# Nanobody mutations at a site on an SRPBCC domain-containing protein

A helical glutamate, a charged residue amid tryptophan, leucine and methionine, marks this site on an SRPBCC domain-containing protein from Pseudomonadota. The binder is a nanobody (VHH). All structures and binding effects here are computed rather than measured, and may be mistaken.

Target sequence: MANNNSFTITHEFHAPVESVFEAWTSTEQLKQWFAPGNFSVIFTKADIKAGGESHYCIASEHGLKVWYKLFYKDFIAPAKLSFTQVYSNENGGIEPHPMIKNFPVEIFTTVMLDEKEGKTTVNLTWEPMNANAEQVTCFIDETFELSQEWGGMFAQLEAFLANS

Starting nanobody: QVQLQESGGGLVQAGGSLRLSCAASGTIPIILISGWYRQAPGKERELVASINIDGSTNYADSVKGRFTISRDNAKNTVYLQMNSLKPEDTAVYYCAVVVLRPSAFGLEDLYWGQGTQVTVSS

Backbone model:
């Protein structure tokens, strides 16, 4: 059962839209910014195109790994990327969130990019999919933390783009 | 958030033993790693021993065979048993935990205790 409760965050990058889009769609660039703080991104599969699939983990230097699969939907360079995200295990099976009871397993992500005057605004939306009422409530309860996490990751992306 | 309280430091003769304790209190997130660090005057803080969430341990070469890290999850307490102490073990010992915030991406935070002095006299 789908709900219309979603999380949205917007950030302006001091970079042209093509550079920002590349940072979201290049495996080598994703490794530079697409994990919180001191986590690393480790791909076992990265087929970043419409209908493609990625399998990866976010790995802490202390041995924690959180596994994900992405199923890419829209791939409209340089303005839009969307994909379904699920939590997974190392072997590619779909699993519940490893730490948050009742967090939605399936999240639909939309990334919209719009350039004005050499700066790119990214609007990111997270929408729980196939989530029951408890899962939606859990998701809403996490939205403050989500804004902090995405804000931190966007700061990392801005730093990456500035050094490119 | 999580608060860390060290105890068990003090003055001891070379060859003696001390047991440090670090109790976690407050709102306790998932602890990925608990550890003991030390800092002697004029030196950088260094890892002494750590224990992972899965129970695996790591020790600095200088303390292997003399120090043992352990934990009691029911009490949210980690211990450092320090045997065969040497004057060069003199330092302020800090408890630290790396915690996982239960969040969509699994952010880590590092929390420190205030430290406890260990002094080993010759």
């Amino acid at each position: 059962m789908a709900n219309n409760n979603s999380f949205t965050i917007t950030h302006e990058f001091h970079a042209p839209v093509e550079s920002v889009f590349e940072a979201w769609t290049s495996t080598e660039q994703l490794k530079q910014w697409f994990a919180p703080g001191n986590f690393s991104v480790i791909f076992t599969k990265a087929d970043i195109k419409a209908g493609g699939e990625s399998h990866y983990c976010i790995a802490s230097e202390h041995g924690l790994k959180v596994w994900y699969k992405l199923f890419y939907k829209d791939f409209i360079a340089p303005a839009k990327l969307s994909f379904t995200q699920v939590y997974s295990n190392e072997n590619g099976g779909i699993e519940p969130h490893p730490m948050i009871k009742n967090f939605p397993v399936e999240i639909f992500t939309t990334v919209m990019l719009d350039e004005k005057e050499g700066k790119t605004t990214v609007n990111l939306t997270w929408e729980p999919m196939n989530a029951n009422a408890e899962q939606v409530t859990c998701f809403i309860d996490e939205t403050f933390e989500l804004s902090q996490e995405w804000g931190g990751m966007f700061a990392q992306l801005e730093a990456f783009l500035a050094n490119s | 958030q999580v608060q860390l309280q060290e105890s068990g430091g003090g003055l001891v003769q070379a060859g003696g033993s001390l047991r440090l304790s670090c109790a976690a209190s407050g709102t306790i997130p998932i602890i990925l790693i608990s550890g003991w660090y030390r800092q002697a005057p004029g030196k950088e803080r260094e890892l002494v021993a750590s224990i992972n969430i899965d129970g695996s341990t790591n020790y600095a070469d200088s303390v292997k065979g003399r120090f043992t890290i352990s934990r009691d999850n029911a009490k949210n307490t980690v211990y450092l048993q320090m045997n065969s102490l040497k004057p060069e073990d003199t330092a302020v010992y800090y408890c630290a935990v790396v915690v996982l915030r239960p969040s969509a991406f699994g952010l880590e935070d590092l929390y420190w205790g205030q430290g406890t002095q260990v002094t080993v006299s010759s």

Numbering is sequential along each chain and follows no antibody scheme. Each trial is made from, and compared with, the running best.

## Trial 1: Glu108→Asp

Glu108→Asp, in the nanobody's CDR3, is a predicted gain and becomes the running best. The starting design cannot be placed reliably on the target, whereas the shorter acid hydrogen-bonds to target Ser60. Without earlier contacts to compare, the cause is uncertain.

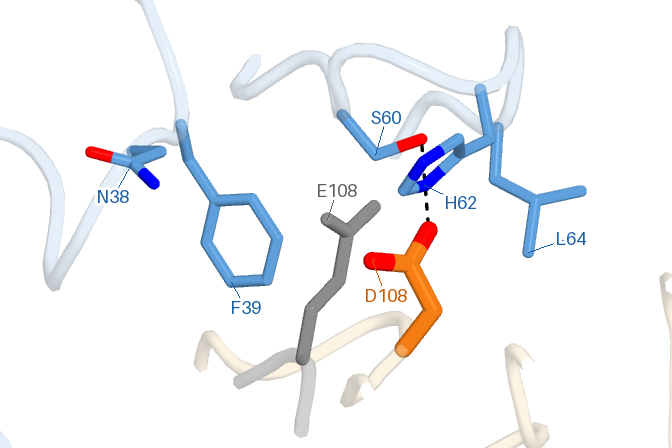
Glu108→Asp, with the old side chain in gray, the new one in orange, and target residues including Ser60 and His62 in blue. In every panel, a dashed line is a polar contact in that particular model; the text follows the consensus of the predictions, so the two can differ.

## Trial 2: Ile33→Phe

Ile33→Phe, in CDR1, is predicted to be neutral. Either side chain rests against target His62, and the ring finds no additional partner. The running best keeps Ile33.

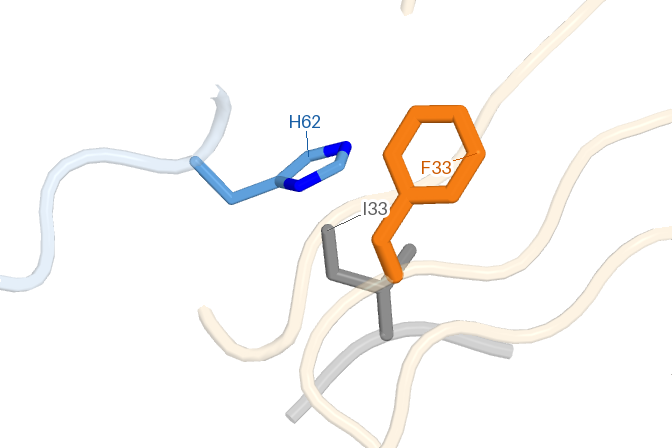
Ile33→Phe beside target His62.

## Trial 3: Leu32→Phe + Ala104→Pro + Leu107→Gly

Leu32→Phe + Ala104→Pro + Leu107→Gly gives a large predicted gain, and all are carried forward. In CDR1, Leu32 only grazes target Leu64, while Phe32 packs against both Gly63 and Leu64.

In CDR3, Pro104 keeps a backbone hydrogen bond to target Tyr87 and exchanges the one to Tyr68 for one to His97. It still contacts target Phe103, but leaves Trp126 for the helical Glu142, Glu145 and Leu146. Gly107 largely gives up leucine's packing against target Phe39, Leu64 and Val66, and the backbone of binder Phe105 gains a hydrogen bond to target Glu149. A rigid proline and a flexible glycine may together seat the loop better, though no mutation can be credited alone.

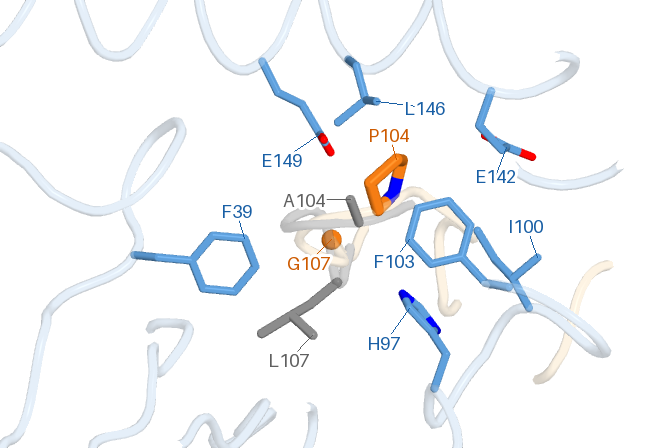
Ala104→Pro + Leu107→Gly with target Phe39, His97, Phe103, Glu142 and Leu146.

## Trial 4: Phe105→Leu

Phe105→Leu, in CDR3, is predicted to be deleterious and is dropped. The phenyl ring lies among target Pro36, Ile58, Trp126, Glu149, Trp150 and Met153. Leucine adds a backbone hydrogen bond to target Tyr68 but no longer reaches Ile58 or Trp150, suggesting that it underfills this mostly hydrophobic pocket. Binder Asp108 also loses its hydrogen bond to target His62.

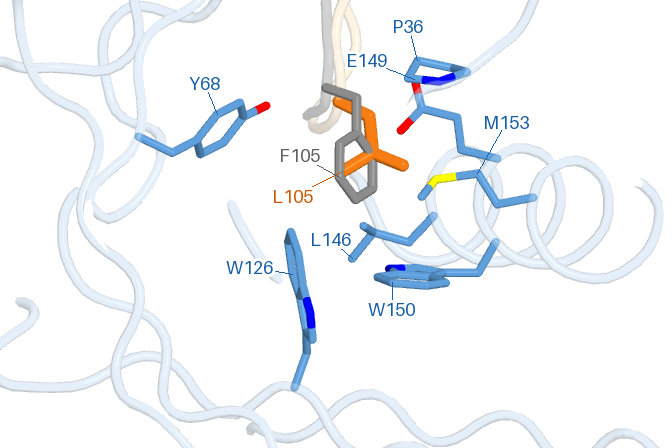
Phe105→Leu among target Pro36, Tyr68, Trp126, Trp150 and Met153.

## Trial 5: Asp108→Gln

A large predicted loss follows Asp108→Gln, so aspartate stays. In the running best it hydrogen-bonds to target Ser60 and His62 and lies against Leu64. Glutamine keeps Ser60 and Leu64 and adds packing against Phe39, but loses His62, which may prefer a carboxylate to a neutral amide. A new salt bridge from binder Arg101 to target Glu145 does not compensate.

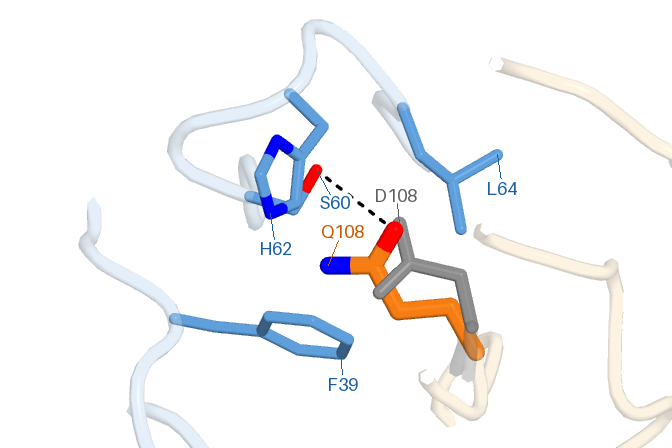
Asp108→Gln with target Phe39, Ser60, His62 and Leu64.

## Trial 6: Val98→Met

Val98→Met, near the start of CDR3, is predicted to be severely damaging and is discarded. Valine sits against target His62, but with methionine the nanobody has no dependable placement. The longer side chain may not fit beside the histidine.

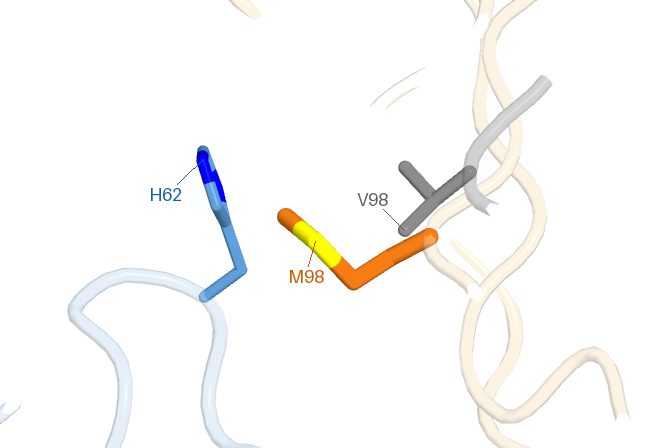
Val98→Met beside target His62.

## Trial 7: Phe32→Tyr + Gly107→Val + Leu110→Met

Phe32→Tyr + Gly107→Val + Leu110→Met is a large predicted loss and is not kept. Beforehand, Phe32 covers target Gly63 and Leu64, while Gly107 and Leu110 of CDR3 only skim the target. The variant yields no trustworthy complex to inspect. Valine might restrict a turn that glycine allows, but its effect is not isolated.

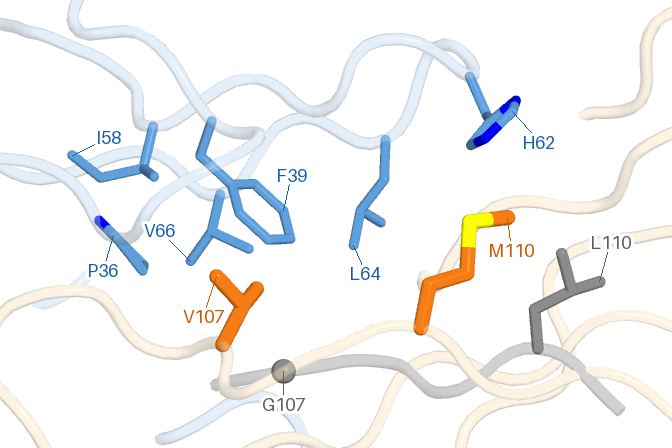
Gly107→Val + Leu110→Met with target Phe39, His62, Leu64 and Val66.

## Trial 8: Pro104→Ile + Phe105→Ser + Gly106→Val + Leu110→Ser

Pro104→Ile + Phe105→Ser + Gly106→Val + Leu110→Ser is predicted to be strongly deleterious, and the running best stands. The nanobody shifts on the target. Ser105 hydrogen-bonds to target Glu149 but retains only Pro36 from the ring's packing partners, and Ile104 trades the backbone bond to target Tyr87 for one to Glu149.

Val106 picks up target Val66, Pro98 and Met99, Ser110 remains peripheral, and binder Asp108 loses its bond to target His62. Emptying the pocket is a plausible contributor among these changes.

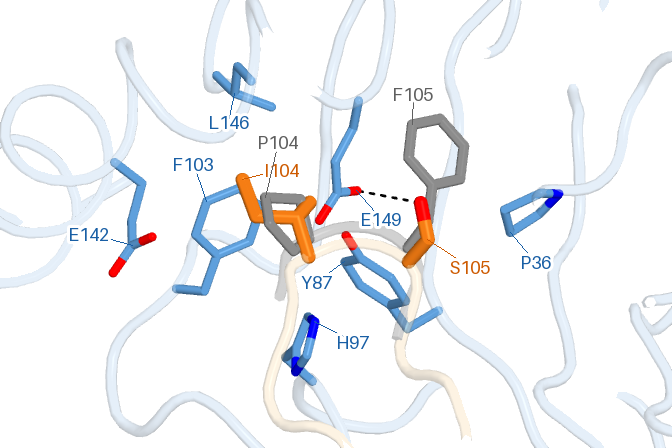
Pro104→Ile + Phe105→Ser with target Pro36, Tyr87, His97 and Glu149.

## Trial 9: Asp108→Val

Asp108→Val brings a large predicted loss and is rejected. Valine preserves contact with target Leu64, but its side chain cannot hydrogen-bond to Ser60 or His62. Packing alone appears insufficient at this polar spot.

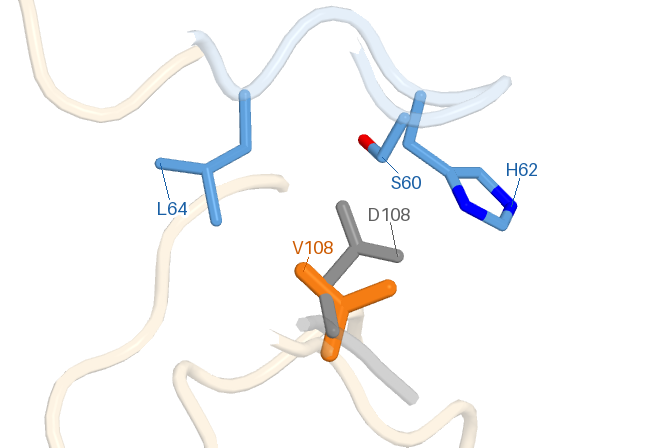
Asp108→Val with target Ser60, His62 and Leu64.

## Trial 10: Ser103→Arg + Pro104→Glu + Gly107→Ser

Ser103→Arg + Pro104→Glu + Gly107→Ser, all in CDR3, is predicted to be highly damaging and is set aside. In the running best, Ser103 hydrogen-bonds to target Glu149 and, through its backbone, His97, while Pro104 lies against target Glu142 and Glu145. No convincing binding mode emerges for the variant. Repulsion between the new glutamate and that acidic helix is one possible reason.

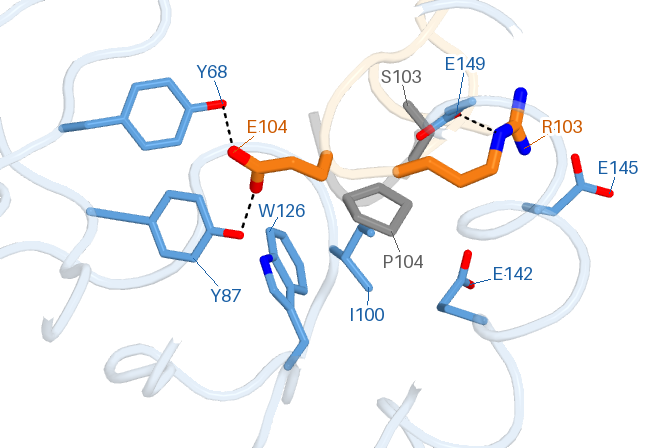
Ser103→Arg + Pro104→Glu with target Tyr87, Glu142, Glu145 and Glu149.

## Trial 11: Phe105→Tyr

Phe105→Tyr is predicted to be tolerated, with no clear advantage, so Phe105 remains. Tyrosine keeps the ring's contacts, adds packing against target Tyr68 and Leu146, and forms a backbone hydrogen bond to Tyr68. The pocket seems to accept either ring, and the contacts do not explain why the additions bring no benefit.

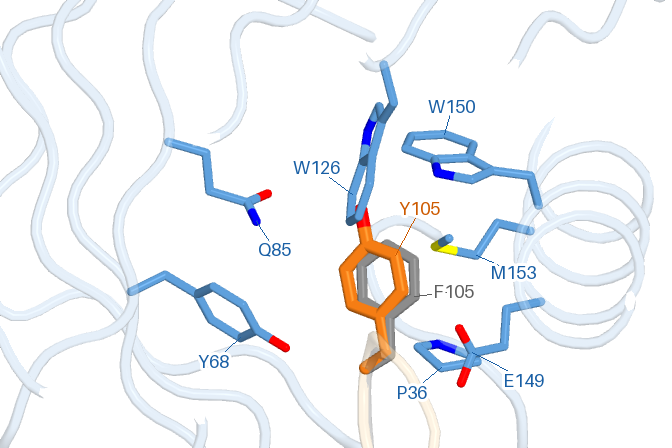
Phe105→Tyr among target Pro36, Tyr68, Trp126, Trp150 and Met153.

## Trial 12: Gly106→Arg

For Gly106→Arg, in CDR3, the predicted loss is large, and glycine is retained. Glycine lightly brushes target Phe39, Met99 and Glu149, whereas arginine leans on Pro36. Binder Arg101 gains a salt bridge to target Glu145 and binder Pro104 reaches target Trp126, but Asp108 loses its bond to target His62. These scattered changes suggest that the bulky residue rearranges the loop.

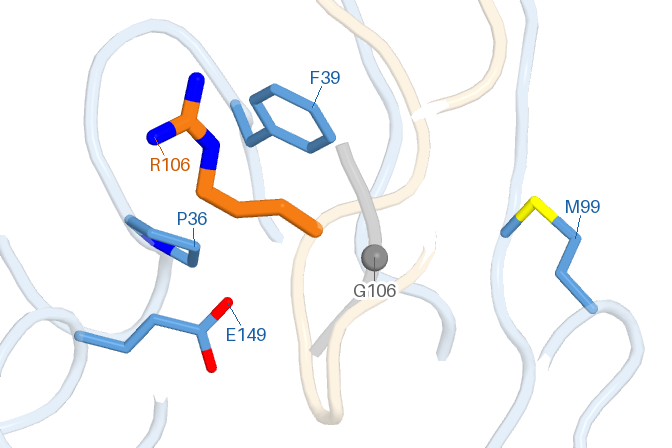
Gly106→Arg with target Pro36, Phe39, Met99 and Glu149.

## Trial 13: Ile33→Phe + Arg101→Lys + Ser103→Thr + Asp108→Glu

Ile33→Phe + Arg101→Lys + Ser103→Thr + Asp108→Glu is predicted to be beneficial and becomes the running best. Glu108 keeps the hydrogen bonds to target Ser60 and His62, adds one to Asn38, and packs against Phe39 in place of Leu64. Thr103 preserves serine's bonds to target His97 and Glu149 but not its packing against Glu145. Phe33 still meets target His62, Lys101 makes only glancing contact, and binder Phe105 loses target Ile58.

The longer acid's reach may help, although no variant isolates it here. Because shortening this same glutamate is a predicted gain in trial 1, the preferred length probably depends on the surrounding loop.

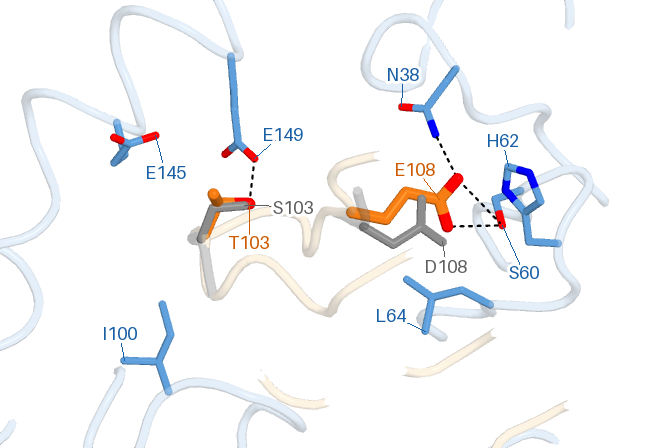
Ser103→Thr + Asp108→Glu with target Asn38, Ser60, His62, Glu145 and Glu149.

## Trial 14: Phe32→Ile + Asn52→Asp + Phe105→Gly + Glu108→Ile

Phe32→Ile + Asn52→Asp + Phe105→Gly + Glu108→Ile produces a large predicted loss and is not adopted. The variant has no reliable position on the target. It lacks the ring over target Gly63 and Leu64, the pocket-filling ring and the hydrogen-bonding acid, any of which could matter. Asn52, in CDR2, has only faint contact with target His62 beforehand.

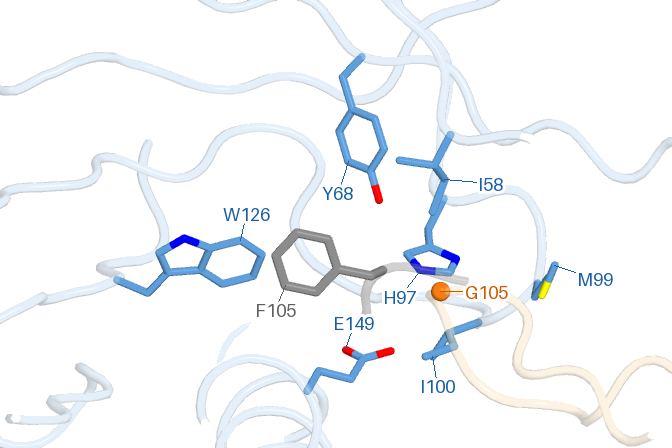
Phe105→Gly, overlaid on the earlier design's pose, with target Ile58, Tyr68, Trp126 and Glu149.

## Trial 15: Phe33→Leu + Ile53→Ser + Pro104→Ala + Gly106→Pro

Phe33→Leu + Ile53→Ser + Pro104→Ala + Gly106→Pro is predicted to be deleterious, leaving the running best unchanged. Leu33 maintains contact with target His62, and CDR2 position 53 has no persistent partner either way. Ala104 loses the backbone bond to target Tyr87 and the packing against Glu142 and Leu146.

Pro106 settles against target Phe39, Ile58 and Val66, but binder Pro102 leaves target Met99 and Phe105 loses a backbone bond to target Tyr68. Moving the proline may stiffen the loop at a less suitable point.

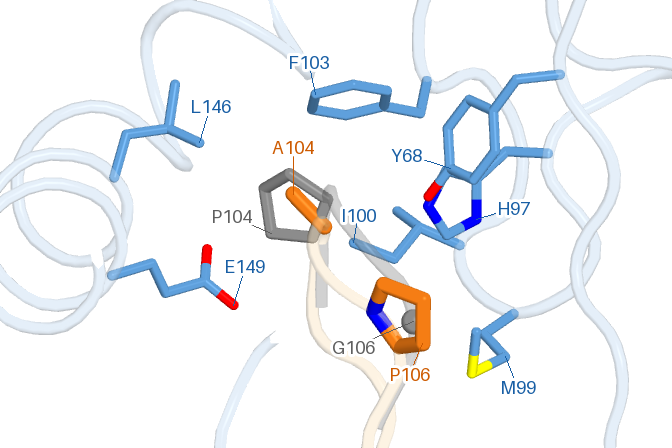
Pro104→Ala + Gly106→Pro with target Tyr68, His97, Met99, Phe103 and Leu146.

## The final design and what the target favors

The overall best is the trial 13 design, a large predicted gain over the start, with a confidently modelled interface. It carries Leu32→Phe + Ile33→Phe + Arg101→Lys + Ser103→Thr + Ala104→Pro + Leu107→Gly, with position 108 back at glutamate.

Final nanobody: QVQLQESGGGLVQAGGSLRLSCAASGTIPIIFFSGWYRQAPGKERELVASINIDGSTNYADSVKGRFTISRDNAKNTVYLQMNSLKPEDTAVYYCAVVVLKPTPFGGEDLYWGQGTQVTVSS

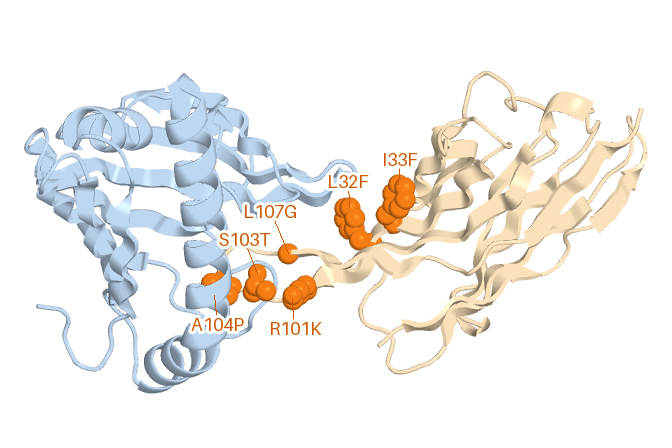
The final complex, with the target in pale blue, the binder in pale orange and side chains that differ from the start as orange spheres.

The predictions favor an interface carried by CDR3. Binder position 105 suits an aromatic ring, phenylalanine or tyrosine, among target Pro36, Trp126, Trp150 and Met153. Position 108 suits an acid able to reach both target Ser60 and His62.

Mostly on the evidence of combined mutations, the favored loop has a small hydroxyl residue at 103 for target Glu149, proline at 104 against the helix, and glycines at 106 and 107. Binder Leu100 and Pro102 rest on target Met99, Phe32 covers target Gly63 and Leu64, and Val98 and a hydrophobic residue at 33 meet target His62.

The predictions disfavor shrinking 105, neutralizing 108, and placing methionine at 98 or arginine at 106. New contacts elsewhere, even a salt bridge, do not appear to offset losing the acid's hydrogen bond to target His62.